# A minibinder against a Microbacterium 2'-5' RNA ligase family protein

How can a small helical protein cover exposed nonpolar side chains while accommodating the charges and backbone groups among them? That was the problem posed by this site on a 2'-5' RNA ligase family protein from Microbacterium, where helices and loops presented leucine, methionine and proline alongside histidine, glutamate and arginine. Burying nonpolar surface is generally favorable, whereas a polar group that loses its water needs another partner.

Target sequence: MEHHRLVTIMATPGEVAATVDRRRRPVHVTLVGNFHVDPKAHDVLSTDLATVTSSVQAFQVRLGPAAQFGGSHNIPVLLAEHPMFHLLHTALAARVKGLTGFAAAEPAYWTGGYRPHVTLGTVVNAVEGELLTVNWITLVALEGRTGRRLSTVQLTPR

Starting binder, 89 residues: MTELEKRVEALIKLLDGPEGDEVLAEVAEELGDSMAEVVSVFKDITSDESMPERIEIGVALSEQLAKQNPEFKEKIQKLLAKFKGESLQ

Here is the predicted structure of the unmutated complex.
Amino acid sequence: MEHHRLVTIMATPGEVAATVDRRRRPVHVTLVGNFHVDPKAHDVLSTDLATVTSSVQAFQVRLGPAAQFGGSHNIPVLLAEHPMFHLLHTALAARVKGLTGFAAAEPAYWTGGYRPHVTLGTVVNAVEGELLTVNWITLVALEGRTGRRLSTVQLTPR
Amino acid sequence: MTELEKRVEALIKLLDGPEGDEVLAEVAEELGDSMAEVVSVFKDITSDESMPERIEIGVALSEQLAKQNPEFKEKIQKLLAKFKGESLQ
Repeated sequence: MEHHRLVTIMATPGEVAATVDRRRRPVHVTLVGNFHVDPKAHDVLSTDLATVTSSVQAFQVRLGPAAQFGGSHNIPVLLAEHPMFHLLHTALAARVKGLTGFAAAEPAYWTGGYRPHVTLGTVVNAVEGELLTVNWITLVALEGRTGRRLSTVQLTPR
Repeated sequence: MTELEKRVEALIKLLDGPEGDEVLAEVAEELGDSMAEVVSVFKDITSDESMPERIEIGVALSEQLAKQNPEFKEKIQKLLAKFKGESLQ
């Protein structure tokens, strides 16, 4: 496994397992979408994650309104707007853009295009108006159907 | 420098200075506790960056926050005027 082609950073209420089935992900809000990075940069990336999250306490976001994402407007989501997501996204994006081998898979959704949300699906059953508590931020390597946890940070309880 | 970049730099300098806690209290009063927390975390997590990089992150953040709160820009400008003590000529 010398090349991890894709990684992502996600925020979750519960701890992400060491190995994740990508079709059965837990409820999460993506902080930084899929991007490529040289595997040699994974330790620096984990350090950057710890630094950016070092002063962040667990926080809650109210889910909604519902929206449709994607070019065909067929991906149902609940928006998850909270200023902490925008801070974390912009700070992480600034650091990861400097990493060796960096390339965003979907650049249009970074920075000005970033809209924090929960994607709805057969496994994820979030409802509009629900409070989601963000307790964990996790770096996950994506390989086929499997995600592998590279590092994780538990946010300080309030 | 753009006007937004100048405002971000001014806020950073106030946050880093002796009035930083008073600035955060004013952010909490005008924009709410969640926003004050975000500004405080911004200060902490960018403290090791160069000033140009801190400004870049702050500009990107400010643009996103202004989309979510239409009063954000005006309230930050008012706050900056209060703490800079600039004379009107």

Nothing was tested at the bench, and all structures and binding effects were a model's predictions. A script chose the edits, applying them each time to the best design so far, called the incumbent.

## Helix 3 and the loop beyond it

The first variant, p.Val38Trp, ranked far worse than the starting design. On binder helix 3, Val38 had rested against target Pro83, Met84 and Leu87. Tryptophan kept Pro83 and Leu87 and formed a hydrogen bond to the Pro83 backbone, but lost Met84. Binder Met35, Glu37 and Val41 also lost packing contacts, suggesting that the large indole ring disturbed the seating of the helix.

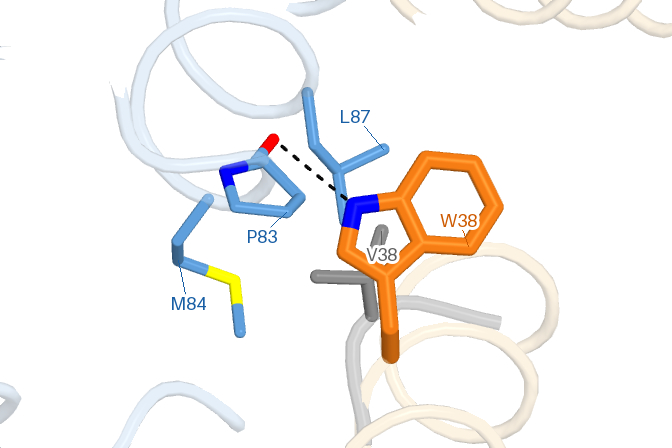
The binder edit p.Val38Trp beside target Pro83, Met84 and Leu87, with the old side chain in gray, the new one in orange and target residues in blue. The close-ups each come from a single predicted structure, whose polar contacts are dashed; the text goes by what most predictions agree on, which may be fewer bonds.

The edit p.Glu49Asp was predicted to boost binding, and this variant became the incumbent. In the loop after binder helix 3, both glutamate and aspartate formed a salt bridge with target Arg95. The shorter side chain may have made that pairing with less loss of flexibility, but the contacts themselves did not explain the gain.

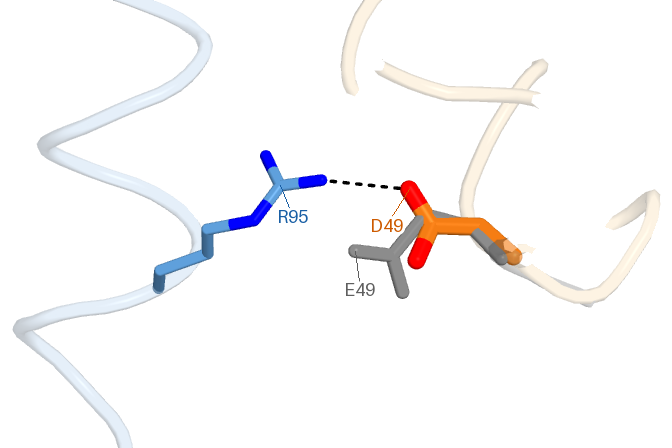
The binder edit p.Glu49Asp with target Arg95.

At the same position, p.Asp49His gave a much poorer predicted binder. Histidine replaced the salt bridge with a hydrogen bond and packing against target Arg95, which now paired with binder Asp48. Meanwhile, binder Ile45 lost its backbone hydrogen bond to Arg95, and binder Gln64 no longer lay against target Gly112. The ring may have forced a less favorable arrangement around the arginine.

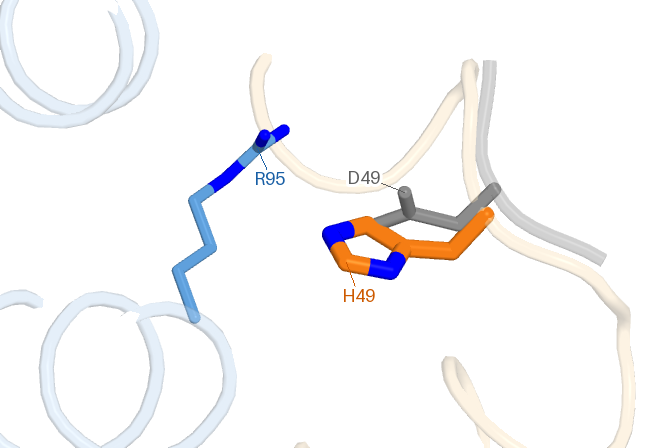
Target Arg95 and the binder edit p.Asp49His.

Predicted affinity decreased with p.Phe42Asn. The phenylalanine on binder helix 3 had covered target Leu87, which asparagine only grazed. Binder Ile45 also lost its contact with Leu87, while binder Met35 and Ala60 came away from target Pro83 and Thr90, respectively. A small polar amide was probably a poor substitute for the ring on this nonpolar surface.

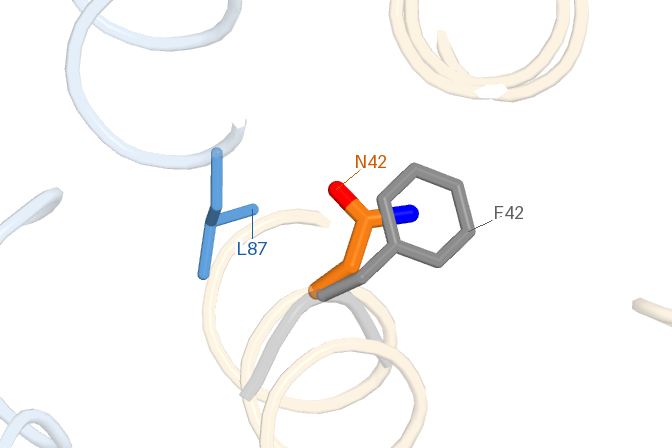
The binder edit p.Phe42Asn near target Leu87.

The variant combining p.Asp49Leu and p.Glu86Val ranked better, and both edits were carried forward. Binder Leu49 lay against target Arg95, whose side chain offers a hydrocarbon stretch as well as a charge, and binder Asp48 took over the salt bridge. Binder Val41 gained contact with target Met84, as did binder Asp44 with target Ser55. Binder position 86, on helix 5, had no lasting target contact before or after. Neither edit could be credited alone, and the Asp48 bridge was not a sufficient explanation, since it had also appeared with histidine.

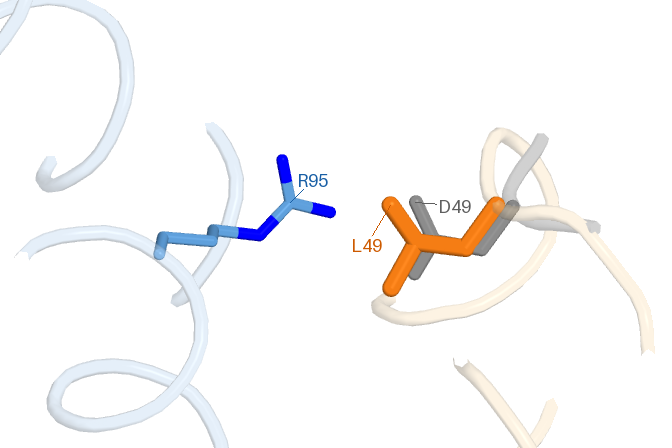
The binder edit p.Asp49Leu alongside target Arg95.

## The target-facing sides of helices 3 and 4

Together, p.Ala60Ile and p.Gln68Glu had a strongly negative predicted effect. Both sat on binder helix 4. Isoleucine touched target Thr90 as alanine had, while binder Ile57 lost contact with target Ala91. Glutamate kept the glutamine's packing against target Glu81 but brought two negative charges close together. Repulsion, added bulk or both could have been responsible.

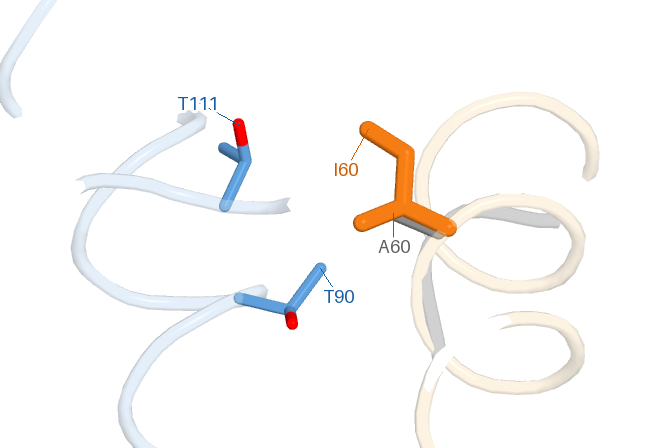
The binder edit p.Ala60Ile with target Thr90 and Thr111.

Pairing p.Glu37Asp with p.Gln68Gly was predicted to diminish binding. On binder helix 3, the shorter Asp37 retained the salt bridge to target Arg158 but no longer reached target Met84. Glycine, having no side chain, gave up the contact with target Glu81. Each edit removed some packing, and this variant could not separate their costs.

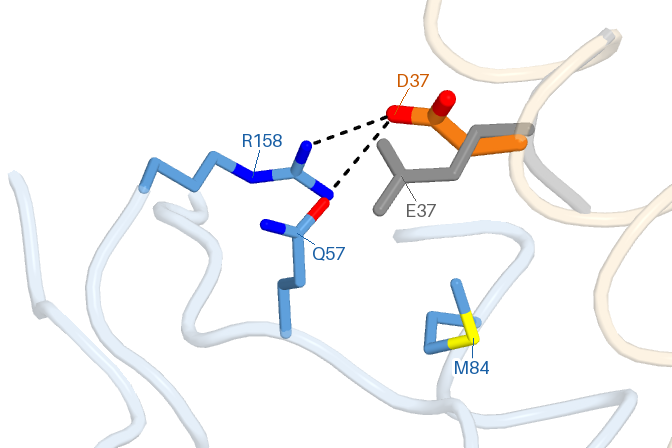
The binder edit p.Glu37Asp among target Gln57, Met84 and Arg158.

With p.Val41Phe, predicted affinity decreased sharply. Valine on binder helix 3 had nestled among target Ser55, Met84 and Leu87, whereas phenylalanine touched only Met84. Binder Glu37, Asp44 and Ala60 lost packing as well. The ring appeared too large for the space that valine had occupied.

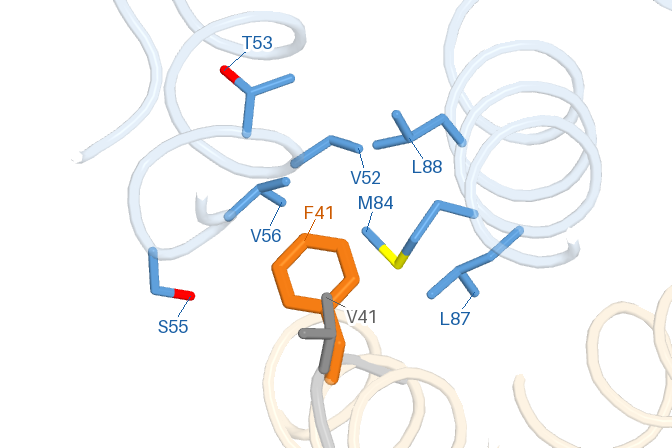
The binder edit p.Val41Phe with surrounding target residues, including Ser55, Met84 and Leu87.

One helical turn along, p.Ile45Gln ranked far worse than the incumbent. Glutamine preserved the isoleucine's contacts with target Val52 and Leu87 and its backbone hydrogen bond to target Arg95, while binder Val41 shifted from target Met84 to Val56. These modest differences did not account for so large a drop. One plausible cost was stripping water from an amide to place it against nonpolar side chains.

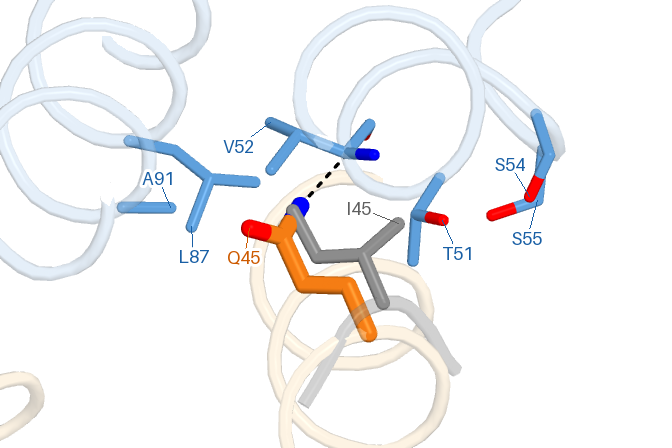
The binder edit p.Ile45Gln amid target residues including Val52, Ser55, Leu87 and Ala91.

The p.Ile45Pro variant was a far poorer predicted binder. It could not be placed on the target with confidence, so there were no reliable contacts to compare with those of isoleucine. Proline lacks the backbone amide hydrogen used in helical bonding, and it may have distorted helix 3 where the binder had met target Val52 and Leu87.

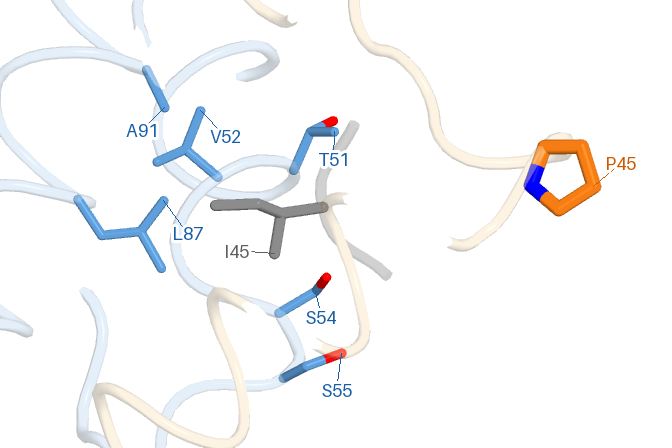
The p.Ile45Pro variant laid onto the incumbent's pose, with target residues including Val52, Ser55, Leu87 and Ala91.

For p.Val38Met with p.Gln64Phe, the predicted effect was large and negative. Methionine retained the valine's contacts with target Pro83, Met84 and Leu87. On binder helix 4, phenylalanine kept target His86 and spread over Glu81, His82 and Pro83, but gave up the glutamine's hydrogen bond to the backbone of target Thr111. Binder Met35, Glu37 and Asp44 also lost packing. Crowding or the missing hydrogen bond could have mattered, but neither edit was isolated.

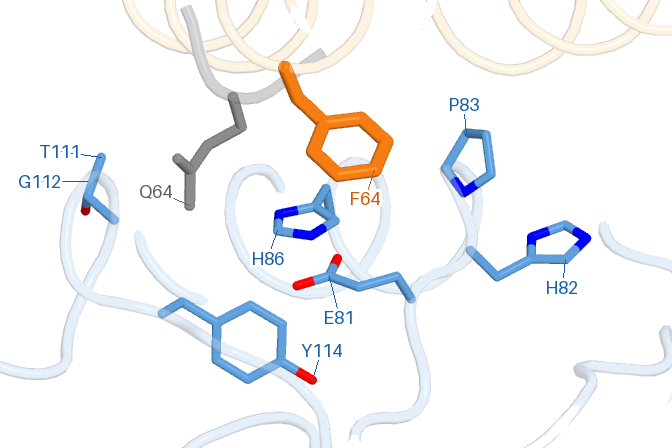
The binder edit p.Gln64Phe with target residues including Glu81, His82, Pro83, His86 and Thr111.

The edit p.Phe42Leu was predicted to diminish binding greatly. Leucine still touched target Leu87, and binder Leu65 and Gln68 gained contact with target His86. However, binder Met35, Val38 and Ala60 parted from target Pro83, Met84 and Thr90, respectively. The Met35 and Ala60 losses had also occurred with asparagine, suggesting that the shape of the phenyl ring helped position both helices in a way that hydrophobicity alone could not.

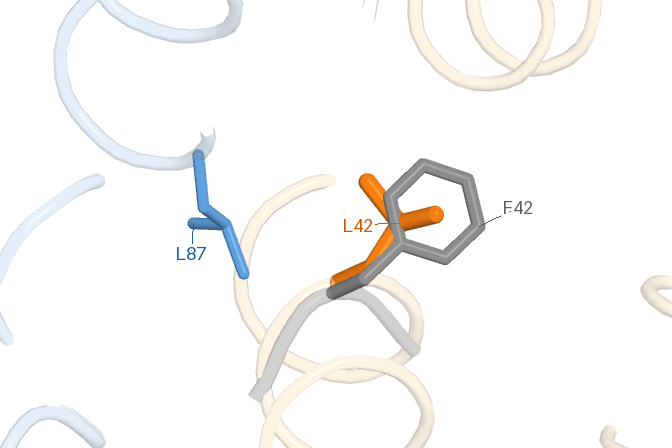
The binder edit p.Phe42Leu opposite target Leu87.

On its own, p.Gln68Gly ranked worse. The packing of binder Gln68 against target Glu81 disappeared, and glycine may also have loosened helix 4. This edit could therefore have accounted for the earlier decline with p.Glu37Asp, whose own effect remained unknown.

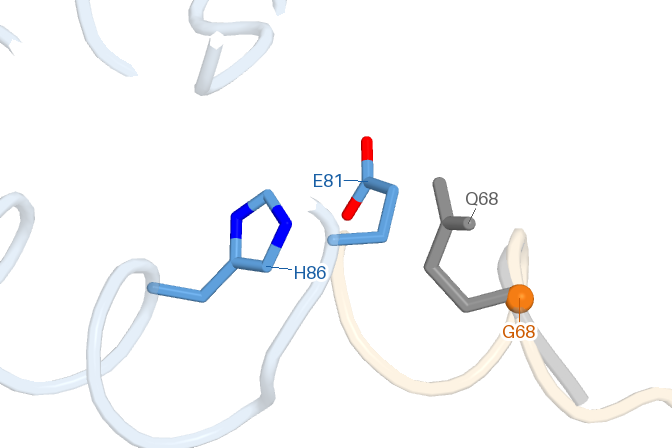
The binder edit p.Gln68Gly near target Glu81 and His86.

Predicted affinity increased with p.Val38Thr, which joined the incumbent. Threonine, close to valine in size and branching, stayed against target Pro83 and Leu87 and exchanged packing on target Met84 for a hydrogen bond to its backbone. Binder Ser34 gained a hydrogen bond to target His82, and binder Leu65 reached target His86. Binder Leu49 lost its contact with target Arg95, and binder Ile57 those with target Thr90 and Ala91. Since tryptophan had also made a backbone hydrogen bond, the advantage probably lay in adding one without extra bulk.

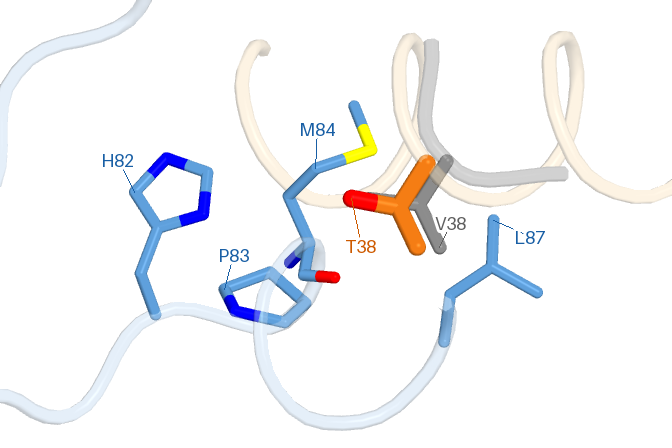
The binder edit p.Val38Thr with target His82, Pro83, Met84 and Leu87.

## Outside the contact surface

The variant carrying p.Ser47Ala and p.Leu79Val ranked about level with the incumbent, and neither edit was kept. Binder positions 47, on helix 3, and 79, on helix 5, made no persistent contact with the target before or after, consistent with the neutral result. Binder Ala60 lost contact with target Thr90 without an evident net cost.

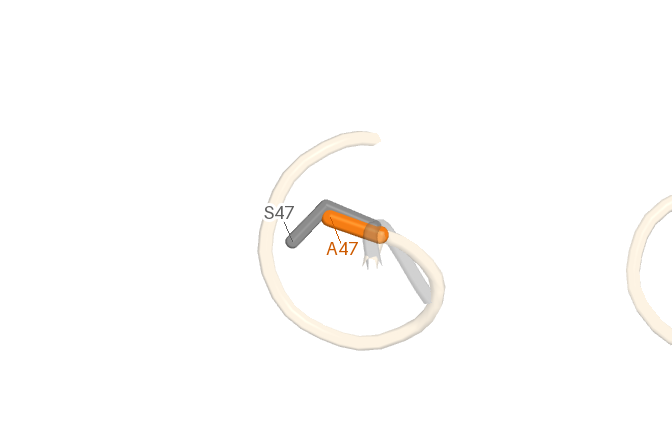
The binder edit p.Ser47Ala, with no target residue near enough to be drawn.

## The interface as a whole

The best design was the p.Val38Thr variant, which ranked far better than the start and had a confidently predicted interface. It differed from the starting binder by p.Val38Thr, p.Glu49Leu and p.Glu86Val.

Final binder: MTELEKRVEALIKLLDGPEGDEVLAEVAEELGDSMAETVSVFKDITSDLSMPERIEIGVALSEQLAKQNPEFKEKIQKLLAKFKGVSLQ

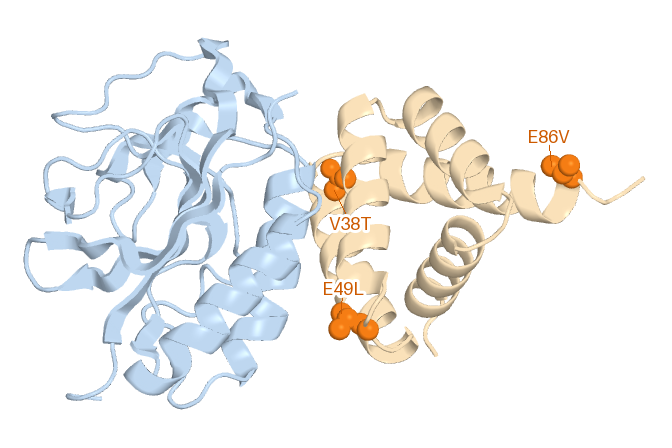
The final complex, with the target in pale blue, the binder in pale orange and side chains that differ from the start as orange spheres.

The predictions favored a close fit over target Pro83, Met84 and Leu87. On binder helix 3, that meant a compact threonine at 38 bonding to the target backbone, a small valine at 41, an aromatic phenylalanine at 42 and a nonpolar, helix-compatible isoleucine at 45. Binder Met35, Ile57, Leu61 and Leu65 completed the modelled nonpolar face but were never edited.

Around this core, the favored design kept binder Glu37 paired with target Arg158 and binder Gln64 bonded to the backbone of target Thr111 and Gly112, although neither position was varied alone. At binder position 68, a neutral glutamine long enough to reach target Glu81 was preferred. At binder position 49, aspartate outranked glutamate and histidine, yet a charge appeared dispensable, since leucine ranked better still when accompanied by p.Glu86Val.

The predictions disfavored large rings at binder positions 38 and 41, smaller side chains at 42, an amide or proline at 45 and glycine at 68. Less certainly, they argued against placing an acid beside target Glu81. Across the core, they rewarded side chains that matched the available space and offered a polar group only where the target supplied a partner.